The target was a PadR family transcriptional regulator from Bacillota.

Target sequence: MHRSGRIIELSLLTLLRKDDGYGYKLANDLIMYNLIDKSVNIGVIYRALRNLENKGFINSYWEDNDNGPNKRIYRINEKGVIEINHMLELLKERRKHIDTIINLNSNLED

Starting nanobody, numbered sequentially along the chain: QVQLQESGGGLVQAGGSLRLSCAASGNISSIYDMGWYRQAPGKEREFVAAIYDNGNTKYADSVKGRFTISRDNAKNTVYLQMNSLKPEDTAVYYCASNDGYYWGQGTQVTVSS

Modelled complex:
């Protein structure tokens, strides 16, 4: 449960650290980077963004759009960047454990 | 889950008026904006008007000065007042929210000359 949703949240924070963005663009970028499956419901992305905003890691504002509705733009803040660093440390530890398992199996192959 | 239900469509003569309503129900705290799109036969769906959580409104150029969007927060309902209707306003009107993530089923507006 938390692992899948936490990865989506970390992915969104990572994209927002690069550039501000809106929901459809963020969803498309996640698919392009192969961070989510194309079949993931966009409502999951909007819920993750709302959760991140409620936790104080991102802010949002309305930006005027040419001949369509205004877009809700999300922006990461300082707390969000700190949270990225915390989550990355947890992922690095998990990667070490995975690498150990992979290496143990590689040593057993001929 | 959010449900959007439109009402108020119908047949009207050119120059007349209609008022569309869109009632939202379900998890309405997840709604950032509400608005209207329309689709005429053989055409792409187009933006008509929106009202945002900060109270600002936006209109397509083709309806500015004729259509007015408003909201009754107590009823979780958005209204589209359509005045000076033209035959080219004939379309199915859809209520939508969150940049088109949630949609109603649509209500037919027909403007006869």
């Amino acid at each position: 449960m938390h692992r899948s949703g936490r990865i989506i949240e970390l992915s969104l924070l990572t994209l927002l650290r690069k550039d501000d963005g809106y929901g459809y663009k963020l969803a498309n970028d996640l698919i392009m980077y192969n961070l989510i499956d194309k079949s993931v419901n966009i409502g999951v992305i909007y819920r993750a963004l709302r959760n991140l905003e409620n936790k104080g890691f991102i802010n949002s504002y309305w930006e005027d759009n040419d001949n369509g509705p205004n877009k809700r733009i999300y922006r990461i803040n300082e707390k969000g960047v700190i949270e990225i660093n915390h989550m990355l440390e947890l992922l690095k530890e998990r990667r070490k454990h995975i690498d150990t398992i992979i290496n143990l199996n590689s040593n057993l192959e001929d | 889950q959010v449900q959007l239900q439109e009402s108020g469509g119908g047949l009207v003569q050119a120059g007349g008026s209609l008022r569309l309503s869109c009632a939202a129900s379900g998890n309405i705290s997840s709604i950032y904006d509400m608005g209207w799109y329309r689709q005429a036969p053989g055409k792409e769906r187009e933006f008509v008007a929106a009202i945002y959580d900060n109270g600002n409104t936006k209109y397509a150029d083709s309806v500015k000065g004729r259509f007015t969007i408003s909201r009754d927060n107590a009823k979780n309902t958005v209204y589209l007042q359509m005045n000076s209707l033209k035959p080219e306003d004939t379309a199915v009107y859809y209520c939508a929210s969150n940049d088109g993530y949630y949609w109603g089923q649509g209500t037919q507006v027909t403007v006869s000359s």

All structures and binding effects described here came from computation, not from measurement.

The variant D33F/N54V was predicted to bind worse than the starting nanobody. It replaced polar residues in CDR1 and CDR2 with hydrophobic ones. Neither sequence could be placed reliably on the target, so no contacts explained the difference.

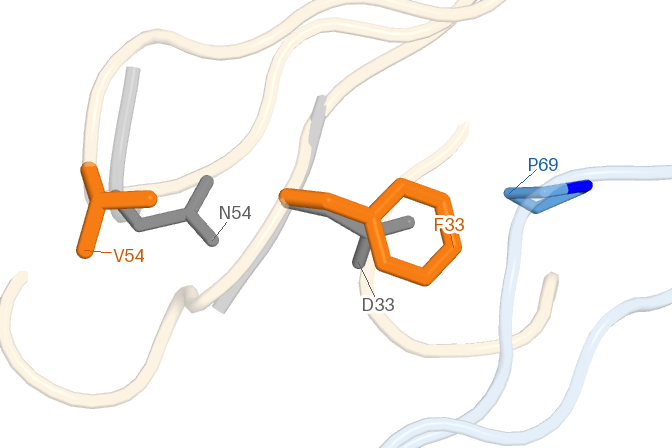
D33F/N54V near target Pro69, with the old binder laid onto the new pose and, as in all close-ups, old side chains gray, new ones orange and target residues blue. Throughout, dashed lines are the polar contacts of just the one model drawn; the description keeps to bonds found in a majority of the models.

N54F/K58H, also made on the starting sequence, was predicted to bind worse. Both mutations put rings into CDR2, and the second removed a long, positively charged side chain. The binding mode remained undefined.

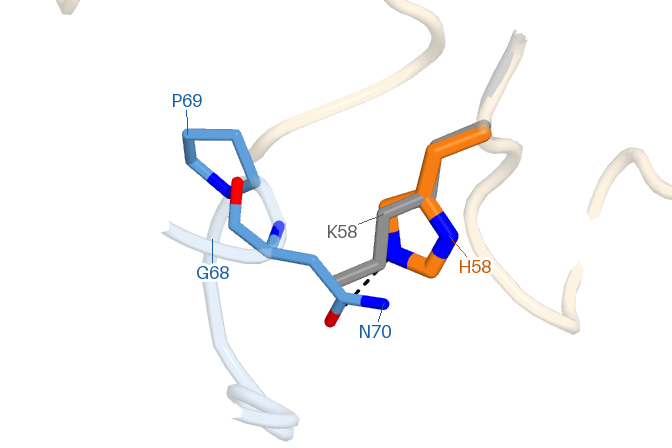
K58H near target Gly68, Pro69 and Asn70, with the old binder overlaid on the new pose.

With K58E/Y101E, predicted binding was worse. The variant reversed a charge in CDR2 and exchanged a CDR3 aromatic for an acid, but the added negative charge brought no dependable pose.

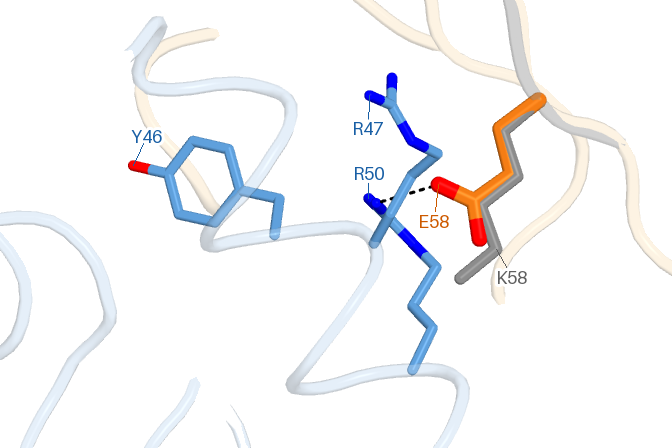
K58E near target Tyr46, Arg47 and Arg50, with the old binder overlaid on the new pose.

D33T/D99R was predicted to bind worse as well. It shifted the charge the other way, removing acids from CDR1 and CDR3 and adding an arginine. Again the model was too uncertain to interpret.

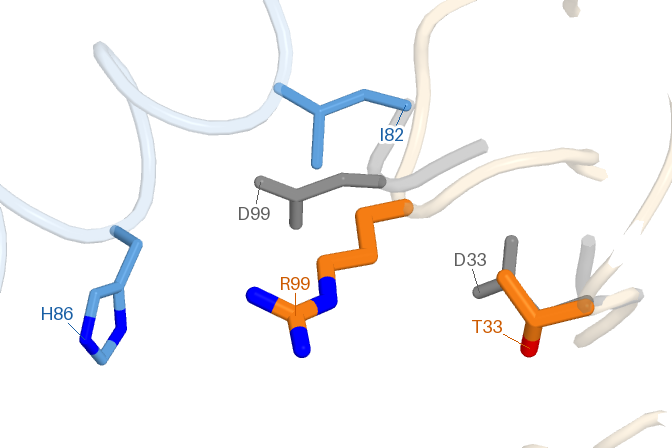
D33T/D99R near target Ile82 and His86, with the old binder overlaid on the new pose.

The single mutation K58L made predicted binding worse. Leucine kept an aliphatic chain at this CDR2 position but lacked the amino group. Without a settled pose the cause was unclear, and the starting nanobody remained the parent sequence.

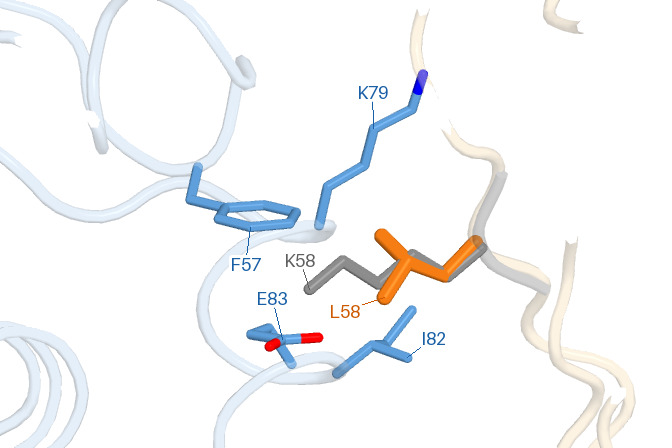
K58L near target Phe57, Lys79, Ile82 and Glu83, with the old binder overlaid on the new pose.

S29D/S30I, in CDR1, was predicted to bind better and became the parent sequence. The nanobody now took up a defined position against a target helix. Its Asp29 formed a salt bridge with target Arg47 and a backbone hydrogen bond to target Arg50, while its Ile30 lay against target Gly43, Tyr46 and Arg47. An acid complements these arginines, and a branched hydrophobic side chain can fill the space beside a helical glycine better than serine. Either mutation, or both, could have supplied the gain.

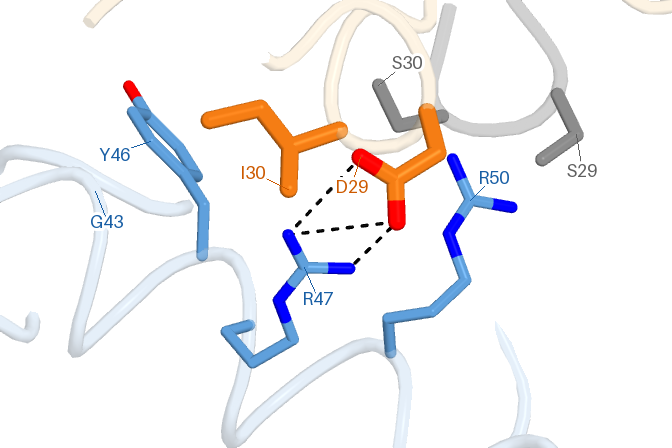
S29D/S30I with target Gly43, Tyr46, Arg47 and Arg50.

On this parent, I31M/D53N was predicted to bind worse, and the pose became uncertain again. Binder Ile31 in CDR1 had only grazed target Arg50, whereas binder Asp53 in CDR2 had hydrogen-bonded to target Trp62 and formed a salt bridge with target Arg72. Losing that charge pair may have mattered in this setting, although the methionine could also have contributed.

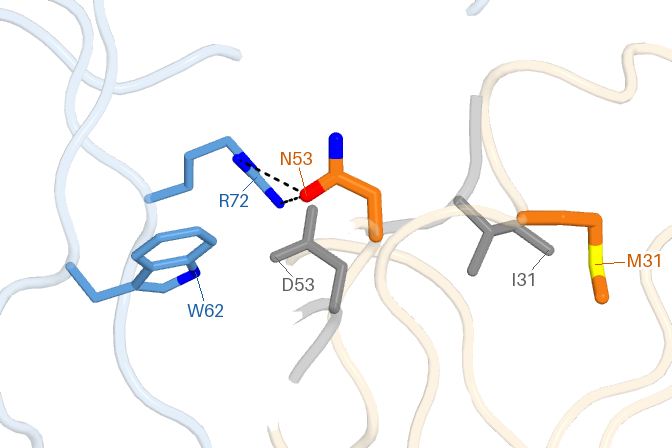
I31M/D53N with target Trp62 and Arg72.

Worse binding was also predicted for I30G/D99E, which likewise lost the defined pose. Glycine removed the side chain that had covered target Gly43, Tyr46 and Arg47. Binder Asp99 in CDR3 had made only marginal contact with target Lys71, so the lost CDR1 packing seemed the likelier cause, though it was not tested alone.

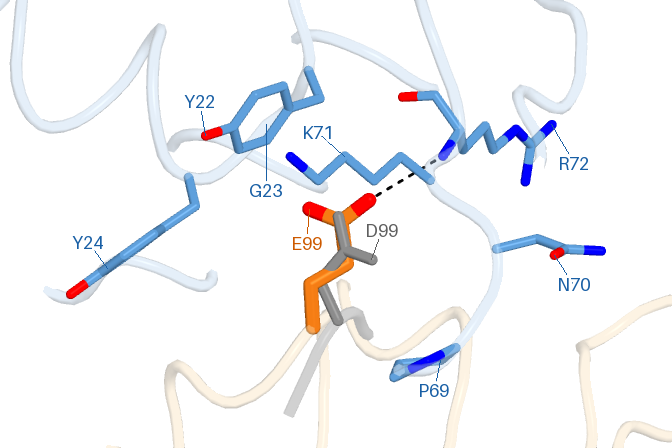
D99E with target Tyr22, Tyr24, Lys71, Arg72 and neighboring residues.

The CDR3 variant G100P/Y101I was predicted to bind far better and was carried forward. Binder Tyr101 had touched target Ile42, while Ile101 reached target Tyr24 and Tyr46 as well. Position 100 had no stable contact as either glycine or proline. Next to it, binder Asp99 gained packing against target Tyr22 and hydrogen bonds to target Tyr46 and the backbone of target Tyr24. Proline may have stiffened the loop while the compact isoleucine fitted the hydrophobic patch, but their shares could not be separated.

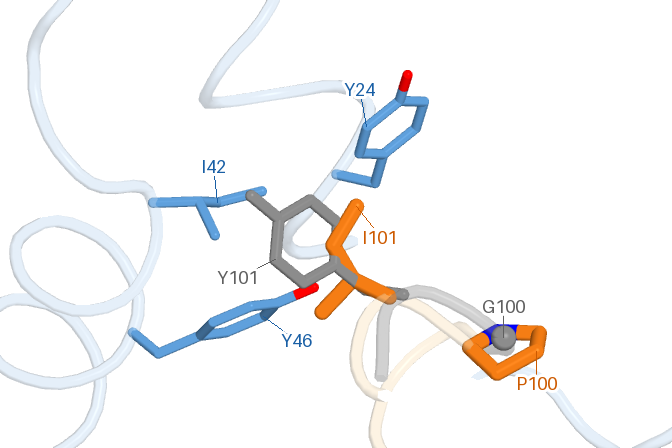
G100P/Y101I with target Tyr24, Ile42 and Tyr46.

Y32W/Y102F was predicted to bind worse than the new parent sequence. In CDR1, Tyr32 had rested against target Tyr46, Trp62 and Arg72, and the larger Trp32 traded Trp62 for Arg50. In CDR3, Phe102 kept the tyrosine's contact with target Tyr46 and added Ile42. Elsewhere, binder Asp33 gained a salt bridge with target Arg72, and binder Asn54 and Lys58 picked up target Trp62 and Pro69, respectively. However, binder Asp33 and Asp53 lost their packing and hydrogen bond with target Trp62, and binder Asp99 left target Tyr22. The rearrangement apparently cost more than it returned.

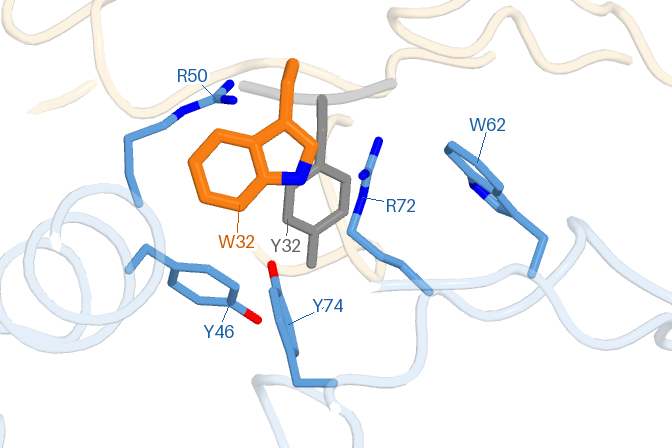
Y32W with target Tyr46, Arg50, Trp62, Arg72 and Tyr74.

For Y32W/D53N, predicted binding was far worse. Binder Trp32 kept the same partners as the tyrosine, target Tyr46, Trp62 and Arg72. Binder Asn53, however, only brushed target Trp62 and Arg72, where the aspartate had made a hydrogen bond and a salt bridge. In this arrangement, the larger ring seemed to offer nothing to offset those polar losses.

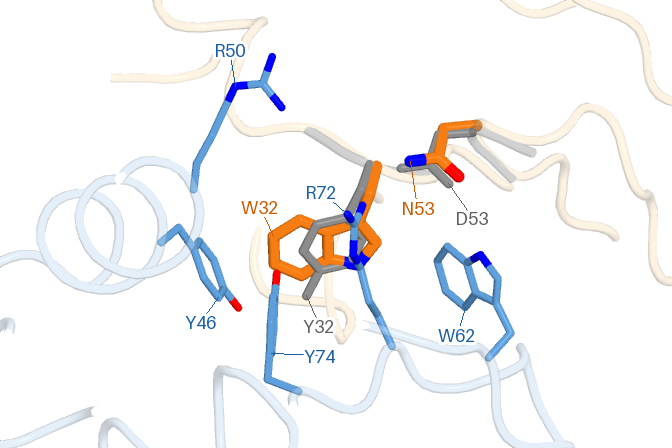
Y32W/D53N with target Tyr46, Arg50, Trp62, Arg72 and Tyr74.

N98L alone was predicted to bind better and entered the parent sequence. In CDR3, Asn98 had lain against target Tyr46, whereas Leu98 met target loop residue Pro69, whose nonpolar ring is a natural partner for leucine. CDR1 adjusted too. The backbone hydrogen bond to target Arg50 passed from binder Asp29 to Ile30, and binder Asp33 gained a hydrogen bond to target Trp62. Binder Tyr32 left target Tyr46 and Trp62 for Arg50. The benefit may therefore have come from reseating the loops as well as from the new hydrophobic contact.

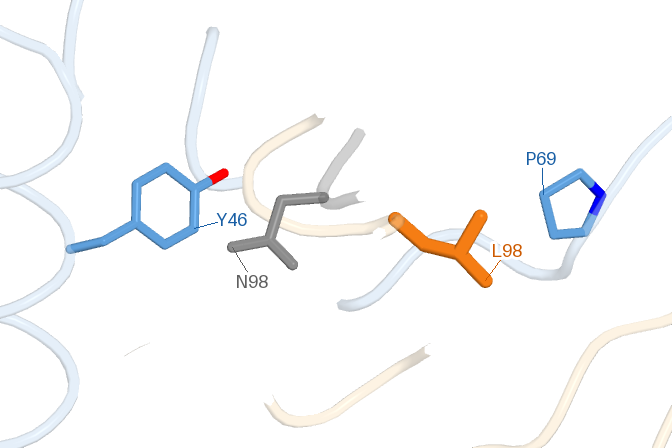
N98L with target Tyr46 and Pro69.

Y52N/P100Q was predicted to bind far worse. In CDR2, Tyr52 had packed against target Trp62 and Asn70 and hydrogen-bonded to the Asn70 backbone, but the shorter Asn52 retained only Trp62. Binder Pro100, which by now rested on target Tyr46, gave way to a glutamine that scarcely reached target Pro69. Binder Ile30 also lost its hydrogen bond to target Arg50, and binder Asp53 and Asn54 came away from target Trp62. Contacts gained by binder Ala50 with target Trp62, and by binder Ile101 with target Ile42 and Tyr46, evidently did not compensate.

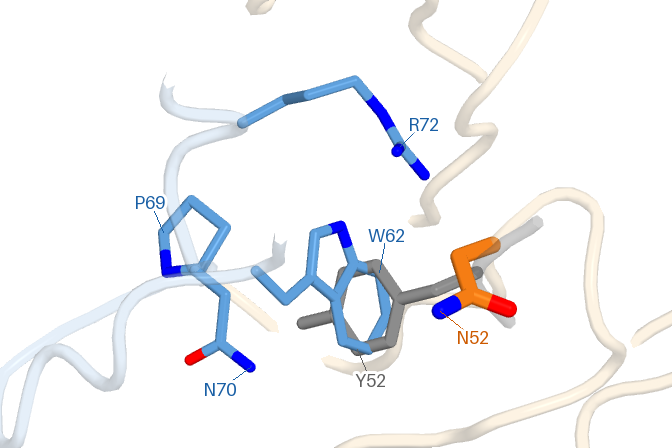
Y52N with target Trp62, Pro69, Asn70 and Arg72.

Y52S/D99Y was also predicted to bind far worse, with no reliable pose. Serine removed the ring that had spanned target Trp62 and Asn70. Binder Asp99 had become a hub, hydrogen-bonding to target Tyr46 and Tyr74, packing against Tyr46 and Arg72, and engaging Arg50 through both a salt bridge and a backbone hydrogen bond. A bulky, neutral tyrosine was unlikely to reproduce that network, but either mutation could have been damaging.

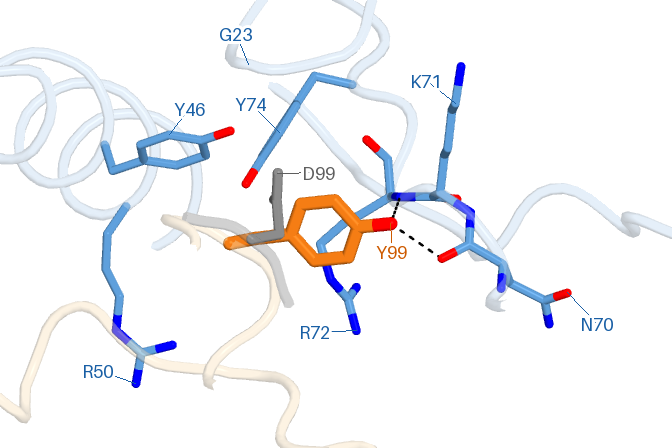
D99Y with target Tyr46, Arg50, Arg72, Tyr74 and nearby residues.

Y32W/D53N, tried again on the parent containing Leu98, was predicted to bind better and was kept. Binder Tyr32 had touched target Arg50 and Arg72, while Trp32 now extended along the target helix over Arg50, Glu53 and Asn54. Binder Asn53 held target Arg72 by a hydrogen bond, replacing the aspartate's salt bridge and its packing on target Trp62. Binder Asp33 lost its contacts with target Trp62, and binder Asp99 no longer packed against target Arg72. The two parents that received this pair differed only by N98L, so that mutation reversed the pair's effect, perhaps by positioning CDR1 where the broad indole could reach more of the helix.

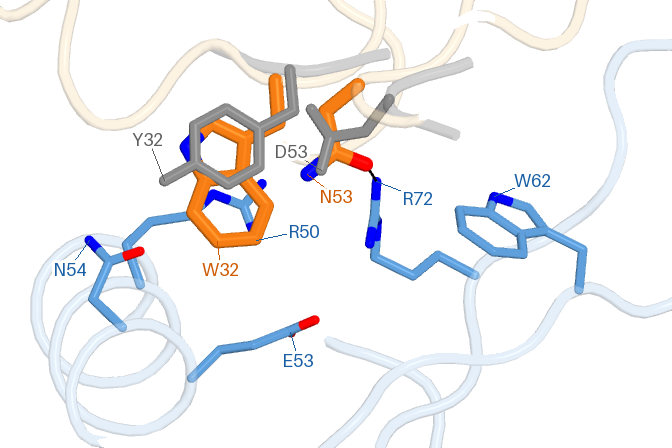
Y32W/D53N with target Arg50, Glu53, Asn54, Trp62 and Arg72.

On the updated parent, Y52N by itself was predicted to bind worse. Binder Asn52 again kept target Trp62 but lost both the packing and the hydrogen bond at target Asn70. Binder Trp32 slipped off target Asn54, and binder Leu98 off target Pro69. Binder Asp33 recovered its contacts with target Trp62, and framework Tyr37 reached target Pro69, but these did not make up the deficit. This isolated a preference for tyrosine at position 52, probably for its reach.

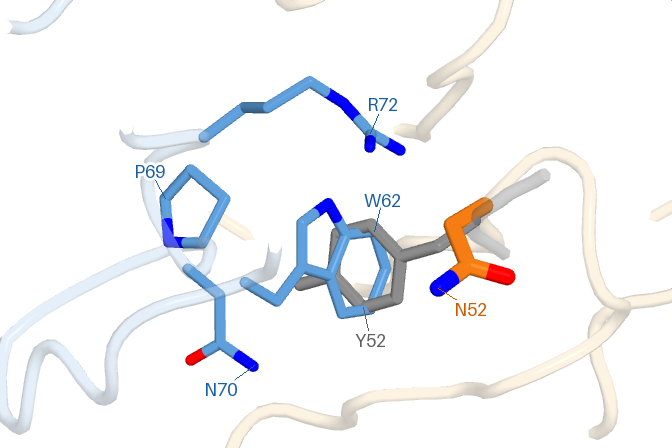
Y52N with target Trp62, Pro69, Asn70 and Arg72.

Y52F/K58Y was predicted to bind far worse and left the pose undefined. Phenylalanine preserved the ring at binder position 52 but lacked the hydroxyl that probably bonded to the target Asn70 backbone. Binder Lys58 had lain along target Pro69 and hydrogen-bonded to target Asn70 and the backbones of Asn65 and Gly68. A rigid tyrosine would struggle to replace a flexible amine with several partners. Both mutations thus affected the grip on the same target loop, and neither could be singled out.

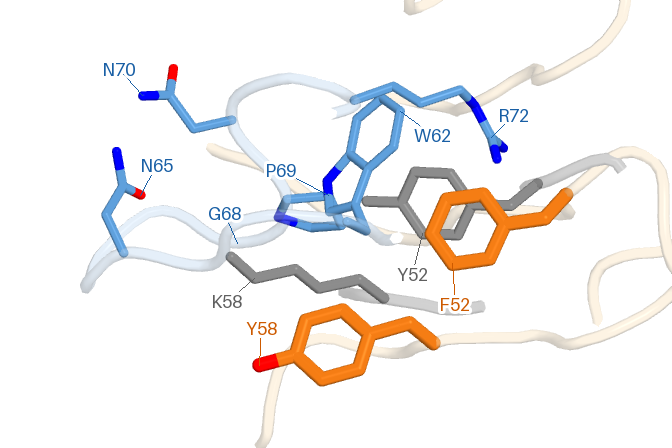
Y52F/K58Y with target Trp62, Asn65, Gly68, Pro69, Asn70 and Arg72.

The best design carried S29D/S30I/Y32W/D53N/N98L/G100P/Y101I. It had a confidently modelled interface and was predicted to bind far better than the starting nanobody.

Final sequence: QVQLQESGGGLVQAGGSLRLSCAASGNIDIIWDMGWYRQAPGKEREFVAAIYNNGNTKYADSVKGRFTISRDNAKNTVYLQMNSLKPEDTAVYYCASLDPIYWGQGTQVTVSS

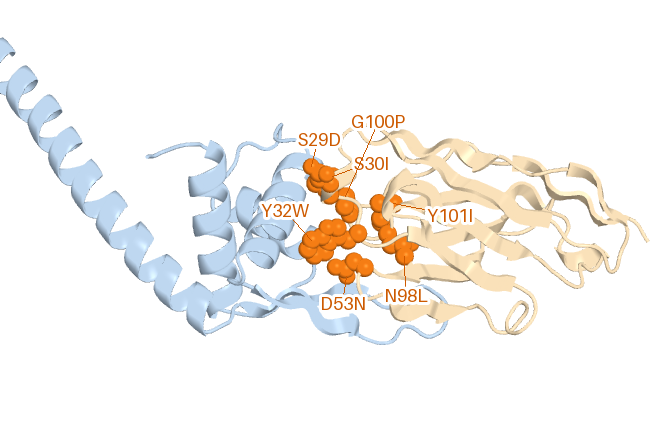
The whole final complex, with the target pale blue, the binder pale orange and side chains that differ from the start as orange spheres.

Along the target helix from Gly43 to Asn54, the predictions favored an acid at binder position 29 for target Arg47 and a branched hydrophobic residue at 30 over target Gly43 and Tyr46. In CDR3, they favored a small acid at 99 to hydrogen-bond with target Tyr46 and Tyr74, followed by proline and isoleucine against target Tyr46 and Tyr24. Support for these choices came from paired mutations.

At the target's Trp62 to Arg72 segment, the models favored tyrosine at binder position 52, lysine at 58 to donate hydrogen bonds to the loop, and leucine at 98, which joined framework Phe47 against target Pro69. Binder Asp33 supplied a salt bridge to target Arg72, and binder Asn54 packed against target Trp62. Tryptophan at binder position 32, lying on the helix, and asparagine at 53, bonding to target Arg72, were favored together only with Leu98 present.

The predictions argued against shortening binder Tyr52 or replacing Lys58 and, less directly, against removing the side chain at 30 or replacing Asp99 or Pro100. They also cautioned against assuming that a mutation's effect would hold after a neighboring loop had changed.